User: The target is a TlpA family protein disulfide reductase from Gammaproteobacteria.

Target sequence: MLLLGVLAACSEQPSTEAPPAAAAEPGAMALLDGGSVTLAELEGRWVFVNYWAEWCAPCREEIPELNELQAEHSEDVFVLGVNFDQLPPDVMGPQAERLGIRFAVAKEDPRELLGITLPEVLPSTYVFDPSGAQIGVLLGPQNLDQLRAAMAEG

Starting minibinder: GPLSPEERRRELREENLANMRQSMEEMARGLGKASSPEEARARMKLLARLARRHPDVAEEVFRRLAAQ

A model of the two together, with the target as the first chain:
């Protein structure tokens, strides 16, 4: 009596290729456009963390000045926008577009990572020097000369 | 002369509240005027989010709308 058993060999291949989300790395800040930035990558740069909302009229006045600051200082300044209302990306993205924001926008509020408090008024811009120390907060809309002057005080 | 830092902060806070109130009112009145169902849903989602974040402003907005 012959029992013939045929077992099909299964080929297994691990194929998980999705890269980890940028937020998985310590100190990483995910950006609205899909990239990320870490605290280590910001060392040596001035960092301007600007809280904004679409309903904020004086924020709209300031955004072109922040765009110009970032463009003038592409290597030694990092401008980071933060939506005050903590809106999801599918809402926040169209708002940033309508406001003409050209600088990086955080996907989530990084204030705990940065050791800052939620601003009481908008716009508010937190200024960090190249060592990563917070040197001040700018309350209300700033022009380009005022933004540049903040770096001179560091 | 120029405003003291406290006066400037207070004026900016008042402007922020007025801007937020106006924006929420416009969104609420505009729901029936949305050009597509996707637009109406996006406005409603945003309005609901802002109302949760700013309940005192939302209460004032809805009270004003109900009085009309």
């Amino acid at each position: 009596m012959l029992l013939l058993g045929v077992l099909a060999a299964c080929s297994e291949q691990p194929s998980t290729e999705a890269p980890p989300a940028a937020a998985a790395e310590p100190g990483a800040m995910a950006l609205l456009d899909g990239g990320s930035v870490t605290l280590a990558e910001l060392e040596g740069r001035w960092v301007f963390v600007n809280y904004w909302a679409e309903w904020c009229a004086p924020c709209r006045e300031e955004i072109p000045e922040l765009n110009e600051l970032q463009a003038e200082h592409s290597e030694d300044v990092f401008v980071l926008g933060v939506n005050f209302d903590q809106l999801p990306p599918d809402v926040m993205g169209p708002q940033a577009e309508r406001l003409g924001i050209r600088f990086a926008v955080a996907k989530e509020d990084p204030r705990e990572l940065l050791g800052i408090t939620l601003p009481e008024v908008l716009p508010s811009t937190y200024v960090f020097d190249p060592s990563g120390a917070q040197i001040g907060v700018l309350l209300g809309p700033q022009n380009l000369d005022q933004l540049r002057a903040a770096m001179a005080e560091g | 002369g120029p405003l003291s830092p406290e006066e400037r902060r207070r004026e900016l806070r008042e402007e922020n509240l007025a801007n937020m109130r106006q924006s929420m009112e416009e969104m609420a009145r505009g729901l029936g005027k949305a050009s597509s169902p996707e637009e109406a849903r996006a406005r409603m989602k945003l309005l609901a989010r802002l109302a949760r974040r700013h309940p005192d402003v939302a209460e004032e907005v809805f009270r004003r709308l109900a009085a009309q």

Model: All structures and changes in binding described here are computed predictions, not measurements.

User: Round one mutates the binder with Arg9Phe + Leu12Ile + Asn16Lys + Leu46Ile. Arg9 and Leu12 touch the target's Val121, Leu12 and Asn16 its Leu122, and Leu46 its Leu87. Asn16 also meets target Trp55 and hydrogen-bonds to the Leu122 backbone. What happens?

Model: The set is predicted to destabilize the complex greatly, so the start remains the working design. No reliable binding arrangement emerges, and the four mutations cannot be judged separately.

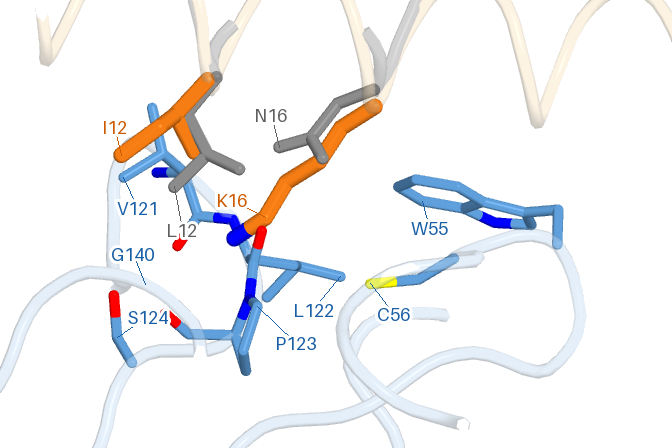
Asn16Lys and Leu12Ile are overlaid on the starting pose near target Trp55, Val121 and Leu122, with old side chains gray, new ones orange and target residues blue. Each close-up shows one of several predicted models, with close polar atoms joined by dashes; some don't hold up in repeat predictions, and the text doesn't count them.

User: Round two is Asn16Gln + Asn19Gln + Arg53Asn + His54Asn. Both asparagines touch target Trp55, and Asn19 hydrogen-bonds to the target's Ala57 backbone. Arg53 bonds to the backbone of target Phe84 and Asp85, and His54 touches Phe84 and bonds to Asp85.

Model: A large destabilization is predicted, with no dependable pose. Hydrogen bonds depend on reach, so changing the length of several polar side chains may cost bonds on both binder helices.

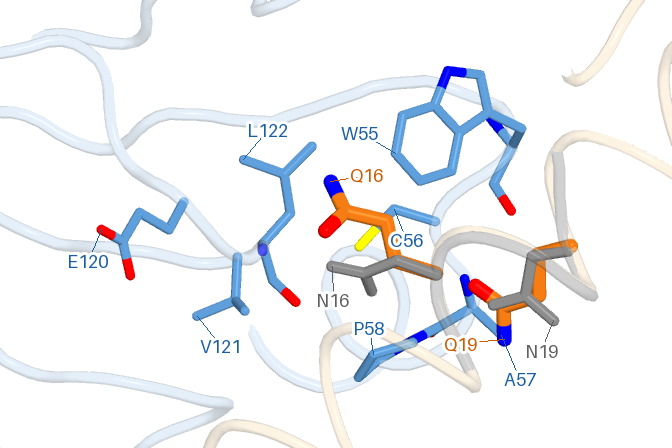
Asn19Gln and Asn16Gln are overlaid on the starting pose beside target Trp55, Ala57 and Leu122.

User: What about Asn19Leu + Arg49Phe? Asn19 bonds to target Ala57, while Arg49 bonds to the target's Gln86 backbone and rests against its Leu87.

Model: This pair is predicted to destabilize the complex severely. The binder docks differently, with Leu19 on target Val121, Leu139 and Gly140, and Phe49 on target Leu118. Neither side chain can hydrogen-bond, which may help dislodge the original pose.

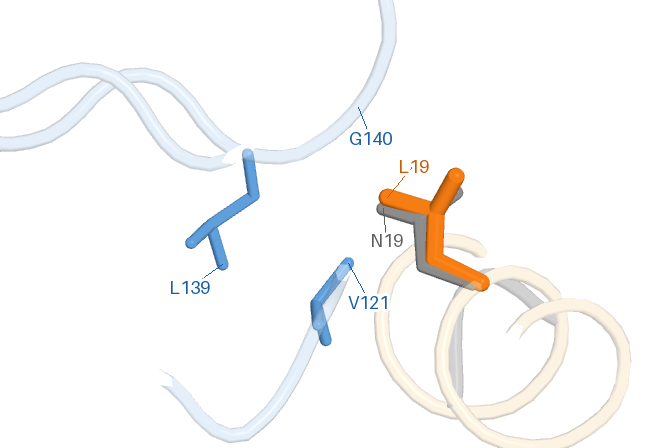
Asn19Leu appears in the variant's pose, with the old binder overlaid, near target Val121, Leu139 and Gly140.

User: Round four tries Arg13Gln + Lys45Arg + Leu46Val + Leu50Phe. Arg13 grazes target Glu120 and Val121, Lys45 has no lasting contact, and Leu46 and Leu50 lie against target Leu87 and Asp85 respectively.

Model: These are predicted to destabilize the complex sharply, and the binder's placement is uncertain. Shrinking one leucine while enlarging another could spoil the second helix's fit.

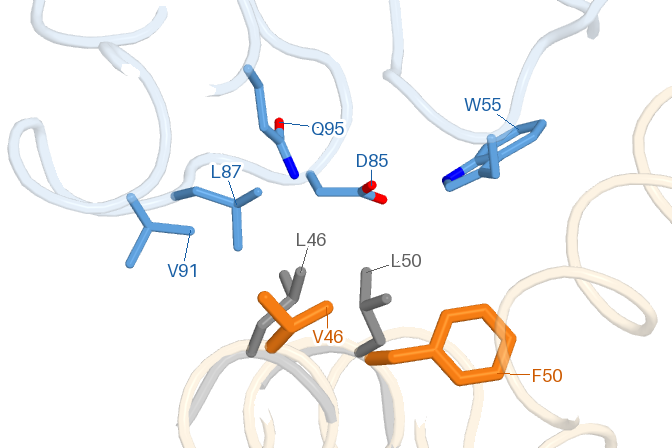
Leu46Val and Leu50Phe are overlaid on the starting pose near target Asp85 and Leu87.

User: And Arg8Tyr + Asn16Lys? Arg8 hydrogen-bonds to the backbone of target Leu139, and Asn16 to that of target Leu122.

Model: The prediction is a strongly destabilized complex without a trustworthy pose. Lysine may be too long for the asparagine's place by target Trp55, though losing Arg8 could also matter.

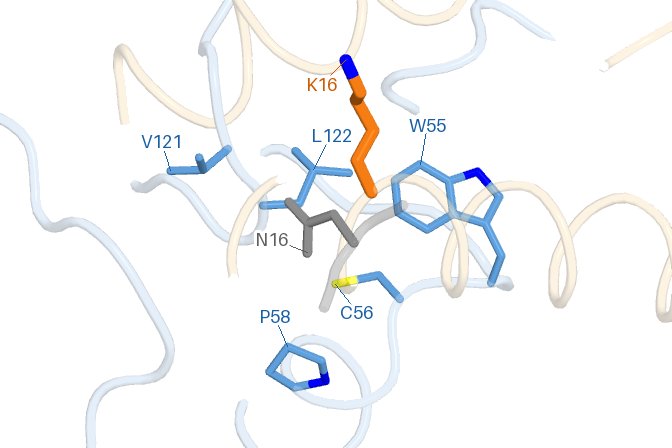
Asn16Lys is overlaid on the starting pose beside target Trp55 and Leu122.

User: Round six is Lys45Arg + Leu46Phe. Lys45 has no regular partner, and Leu46 touches target Leu87.

Model: Together they are predicted to destabilize the complex greatly, and no clear pose forms. Leu46 is the one already in contact, so its shape may matter, but neither mutation is tested alone.

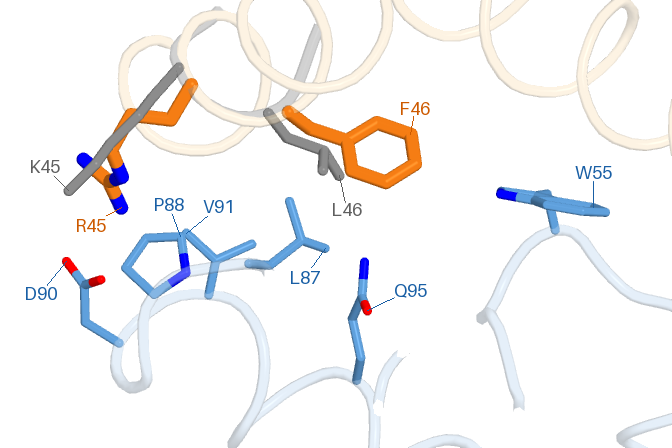
Leu46Phe and Lys45Arg are overlaid on the starting pose near target Leu87, Asp90 and Val91.

User: Next comes Leu12Ile + Arg13Gln + Asn16His + Lys45Gln. Leu12 and Asn16 share target Leu122, Arg13 only brushes target Glu120 and Val121, and Lys45 makes no steady contact.

Model: Again a large destabilization is predicted, with the docking unresolved. Isoleucine branches closer to the backbone than leucine, and histidine is bulkier than asparagine, so either might disturb the fit at target Leu122.

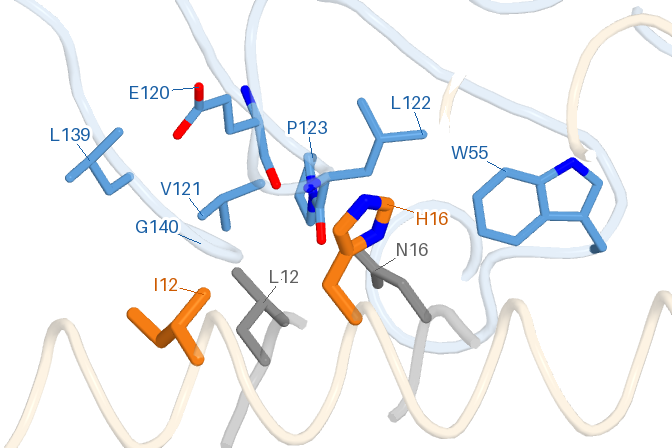
Asn16His and Leu12Ile are shown with target Trp55, Val121 and Leu122.

User: Round eight combines Glu15Thr + Asn16Tyr + Arg49Tyr + Leu50Thr. The old residues touch the target at Pro58, at Trp55 and Leu122, at Gln86 and Leu87, and at Asp85, respectively.

Model: The combination is predicted to destabilize the complex heavily. No convincing pose remains. A large ring may not fit at binder position 16, although three other contacting residues change too.

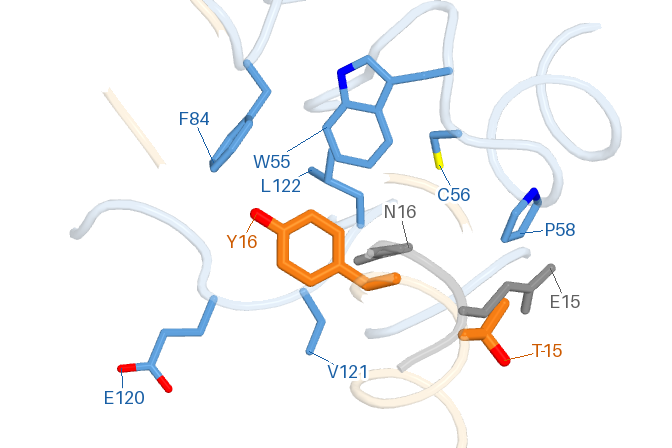
Asn16Tyr and Glu15Thr are shown near target Trp55, Pro58 and Leu122.

User: How does Arg9Lys + His54Phe fare? Arg9 leans on target Val121, while His54 touches target Phe84 and hydrogen-bonds to target Asp85.

Model: Predicted stability is essentially unchanged, and the start stays the working design. Lys9 keeps the Val121 contact and forms a salt bridge with target Glu120. Phe54 still meets Phe84 but cannot bond to Asp85, so a gain and a loss may cancel.

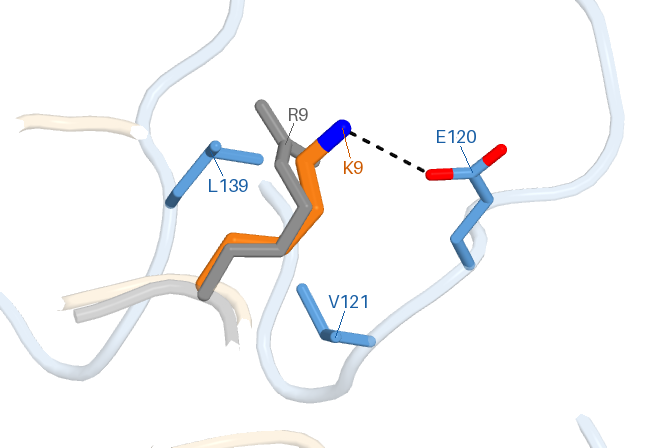
Arg9Lys is shown with target Glu120, Val121 and Leu139.

User: Round ten is Arg9Tyr + Leu12Ser. Both old residues touch target Val121, and Leu12 also reaches target Leu122.

Model: A much less stable complex is predicted, with no settled arrangement. Small, polar serine probably covers this hydrophobic patch poorly, though the tyrosine may contribute.

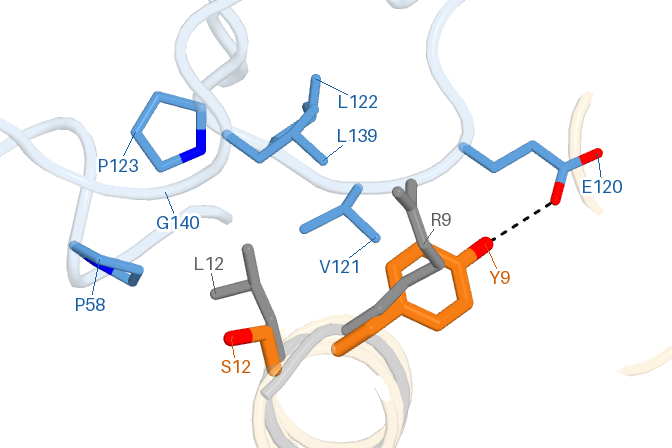
Arg9Tyr and Leu12Ser are shown near target Val121 and Leu122.

User: Consider Arg9Leu + Arg49Lys + Leu50Val + Arg53His. Arg9 touches target Val121, and the other three line the target loop from Phe84 to Leu87, where both arginines bond to the backbone.

Model: This set is predicted to destabilize the complex greatly. The binder adopts another pose: Lys49 bonds to the target's Leu118 backbone, His53 bonds to its Glu120, Val50 skims its Glu120 and Val121, and Leu9 grazes its Glu153. The altered second helix apparently no longer holds its original loop.

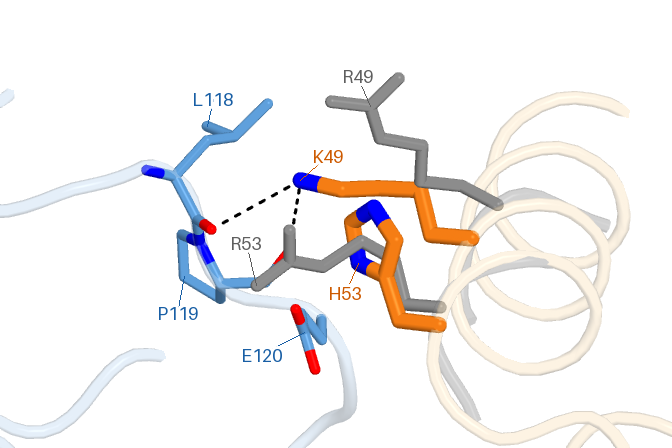
Arg49Lys and Arg53His appear in the variant's pose, with the old binder overlaid, near target Leu118 and Glu120.

User: Round twelve is Met20Leu + His54Tyr. Met20 rests on target Trp55, and His54 touches target Phe84 and bonds to target Asp85.

Model: The pair is predicted to stabilize the complex and becomes the working design. Leu20 keeps the Trp55 contact and Tyr54 bonds to Asp85, although binder Arg53 loses its bond to the Asp85 backbone and its contact with target Gln86. Leucine is less flexible than methionine and may settle against tryptophan at less cost, while tyrosine offers a hydrogen-bond donor that phenylalanine lacks. Either could account for the gain.

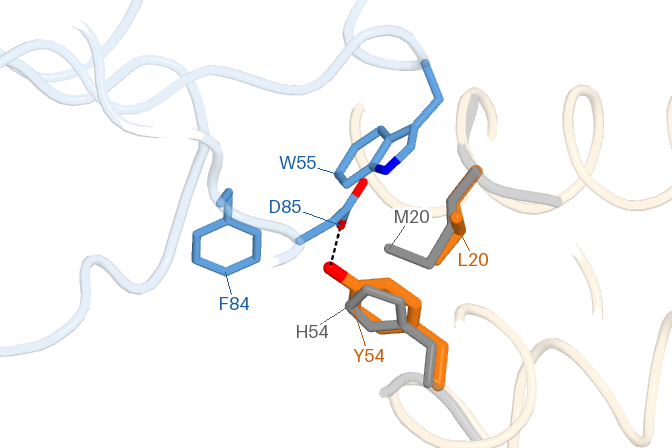
His54Tyr and Met20Leu are shown with target Trp55, Phe84 and Asp85.

User: On that design, what about Arg9Leu + Asn19Glu + Lys33Glu + Arg53Asp? Arg9 and Arg53 now form salt bridges with target Glu120 and Asp85 respectively, Asn19 bonds to target Ala57, and Lys33 has no steady contact.

Model: These are predicted to destabilize the complex severely. Leu9 touches only target Val121. Glu19 keeps the Ala57 bond and lies against target Trp55, Cys56 and Ala57, while Glu33 and Asp53 have no lasting partners. Binder Arg49 gains a bond to the Asp85 backbone, but Tyr54 loses its bond to Asp85. Every mutation makes the binder more negative, which probably suits this acidic surface poorly.

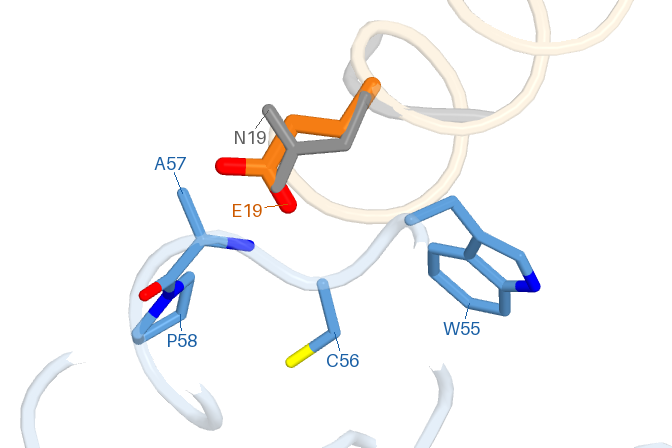
Asn19Glu is shown with target Trp55, Cys56 and Ala57.

User: Round fourteen tries Leu12Tyr + Arg49Trp + Leu50Arg + Arg53Asn. Leu12 touches target Val121 and Gly140, Arg49 spans target Gln86 to Pro88, and Leu50 and Arg53 meet target Asp85.

Model: The complex is predicted to be destabilized, though less drastically. The pose shifts: Tyr12 spreads over target Val121 and Leu139 to Pro141, Trp49 lies on target Asp85 and Leu87, and Arg50 pairs with target Glu54. Asn53 loses steady contact, and binder Arg9 leaves Val121. The new contacts seem not to repay those lost.

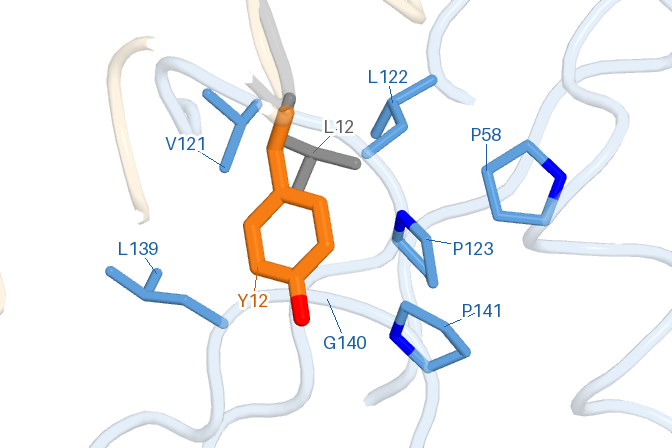
Leu12Tyr is shown near target Val121, Leu139, Gly140 and Pro141.

User: And Asn19Gln + Arg29Lys? Asn19 touches target Trp55 and bonds to the target's Ala57 backbone, while Arg29 has no regular contact.

Model: A large destabilization is predicted, with no reliable pose. Both swaps are conservative, and the contacts do not explain the result.

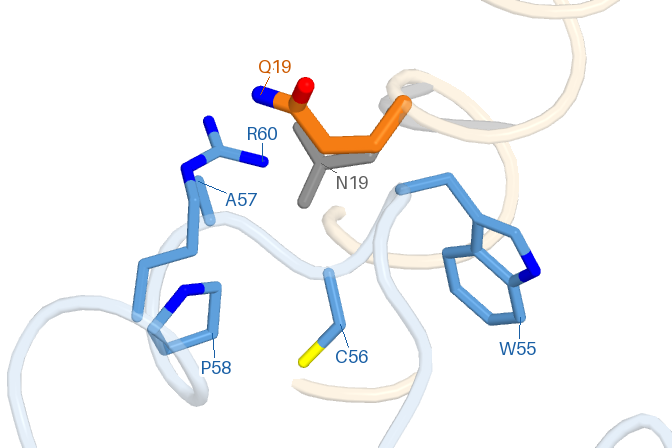
Asn19Gln is overlaid on the earlier design's pose near target Trp55, Ala57 and Pro58.

User: Round sixteen is Asn16Met + Asn19Val. These asparagines both touch target Trp55 and bond to the backbone of target Leu122 and Ala57 respectively.

Model: The pair is predicted to destabilize the complex strongly. Met16 lies against target Trp55, Val121 and Leu122, Val19 merely brushes Trp55 to Ala57, and both hydrogen bonds vanish. Other contacts rearrange, with binder Glu15 leaving target Pro58 and binder Leu46 leaving target Leu87. Hydrophobic contact seems a poor substitute for those backbone bonds.

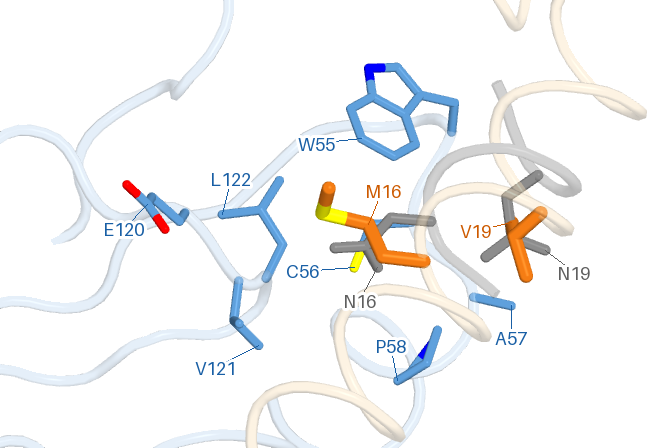
Asn16Met and Asn19Val are shown with target Trp55, Ala57 and Leu122.

User: What of Arg9Leu + Asn19Gln + Lys45Arg + Arg49Leu? Arg9 meets target Glu120 and Val121, Asn19 meets target Trp55 and Ala57, and Lys45 has no steady partner. Arg49 bonds to target Gln86 and touches target Leu87 and Pro88.

Model: This set is predicted to stabilize the complex, and it becomes the working design. Leu9 stays on Val121, and Gln19 keeps the Ala57 backbone bond. Arg45 forms a salt bridge with target Asp90, while Leu49 covers target Leu87, Pro88 and Val91. Binder Arg13 gains contact with Val121 and Tyr54 with target Asp85, but Glu15 leaves target Pro58 and Arg53 loses its Asp85 salt bridge.

A leucine on a hydrophobic patch beside a new charge pair is a plausible source of the gain. However, Arg9Leu, Asn19Gln and Lys45Arg all appear in unfavorable sets too, so context seems to matter and no single mutation earns the credit.

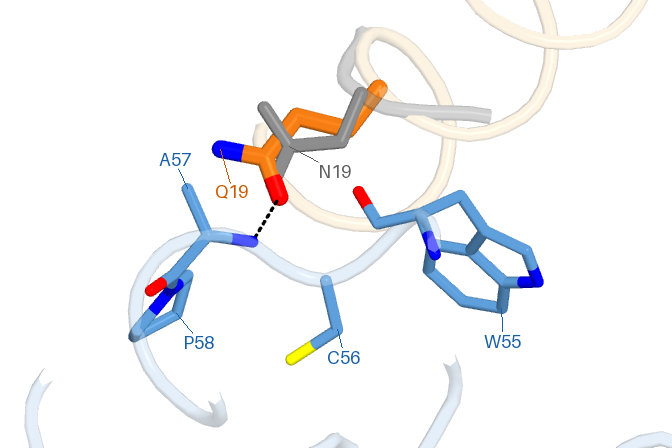
Asn19Gln is shown with target Trp55, Cys56, Ala57 and Pro58.

User: Round eighteen is Arg13His + Glu15Thr + Arg45Glu + Arg53Tyr. Arg13 now forms a salt bridge with target Glu120, as Arg45 does with target Asp90. Arg53 bonds to the target's Phe84 backbone, and Glu15 has no lasting contact.

Model: The prediction is a greatly destabilized complex with an uncertain pose. Removing three arginines likely sacrifices both salt bridges, and Glu45 may repel Asp90.

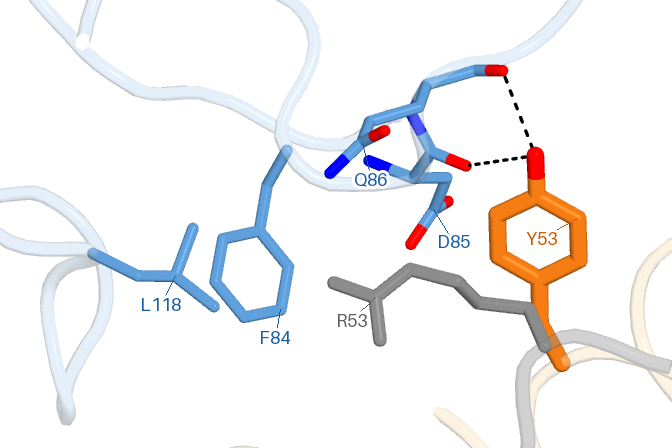
Arg53Tyr is shown near target Phe84, Asp85 and Gln86.

User: How about Leu12Met + Arg13Tyr + Leu49Val + Tyr54Val? Leu12 touches target Val121, Arg13 pairs with target Glu120, Leu49 covers target Leu87, Pro88 and Val91, and Tyr54 meets target Phe84 and Asp85.

Model: These are predicted to destabilize the complex sharply, leaving no dependable pose. The valines may be too short to reach their partners, and tyrosine cannot replace the charge of Arg13.

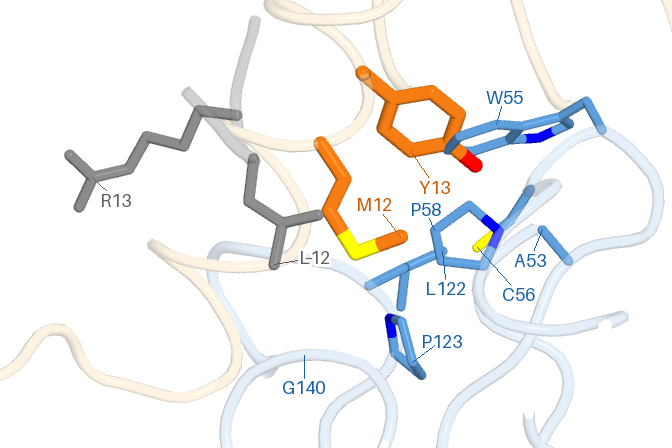
Leu12Met and Arg13Tyr are overlaid on the earlier design's pose near target Trp55, Pro58 and Leu122.

User: Which design comes out best?

Model: The working design from round seventeen, carrying Arg9Leu + Asn19Gln + Met20Leu + Lys45Arg + Arg49Leu + His54Tyr. It is predicted to form a far more stable complex than the start, and its modelled interface is confident.

Its sequence is: GPLSPEERLRELREENLAQLRQSMEEMARGLGKASSPEEARARMRLLALLARRYPDVAEEVFRRLAAQ

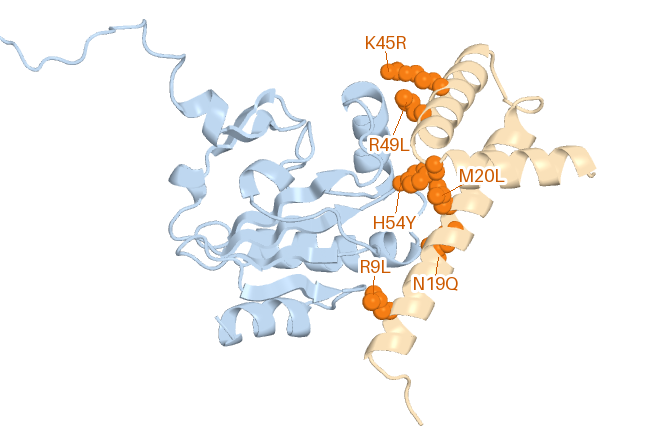
The whole final complex is shown with the target pale blue, the binder pale orange and side chains that differ from the start as orange spheres.

User: What does this target want from a binder?

Model: On the binder's first helix, the predictions favor leucines at 9 and 12 against target Val121 and at 20 against target Trp55, with Arg13 pairing with target Glu120. They also favor side-chain amides that bond to the target's backbone: Asn16 to Leu122, and Gln19, or asparagine depending on context, to Ala57.

On the second helix, they favor Leu46 and Leu49 on the hydrophobic patch around target Leu87, Leu50 against target Asp85, Arg45 opposite target Asp90, and Arg53 bonding to the target's Phe84 backbone. Just beyond, Tyr54 supplies both a ring for Phe84 and a hydrogen bond for Asp85.

The predictions disfavor adding negative charge near the target's acidic residues, trading the amides at 16 and 19 for hydrophobic groups, and placing aromatic rings at 49. Every variant that replaces binder Leu12, Asn16, Leu46, Leu50 or Arg53 is predicted to be less stable, so these are best kept, although each is only ever changed alongside other residues.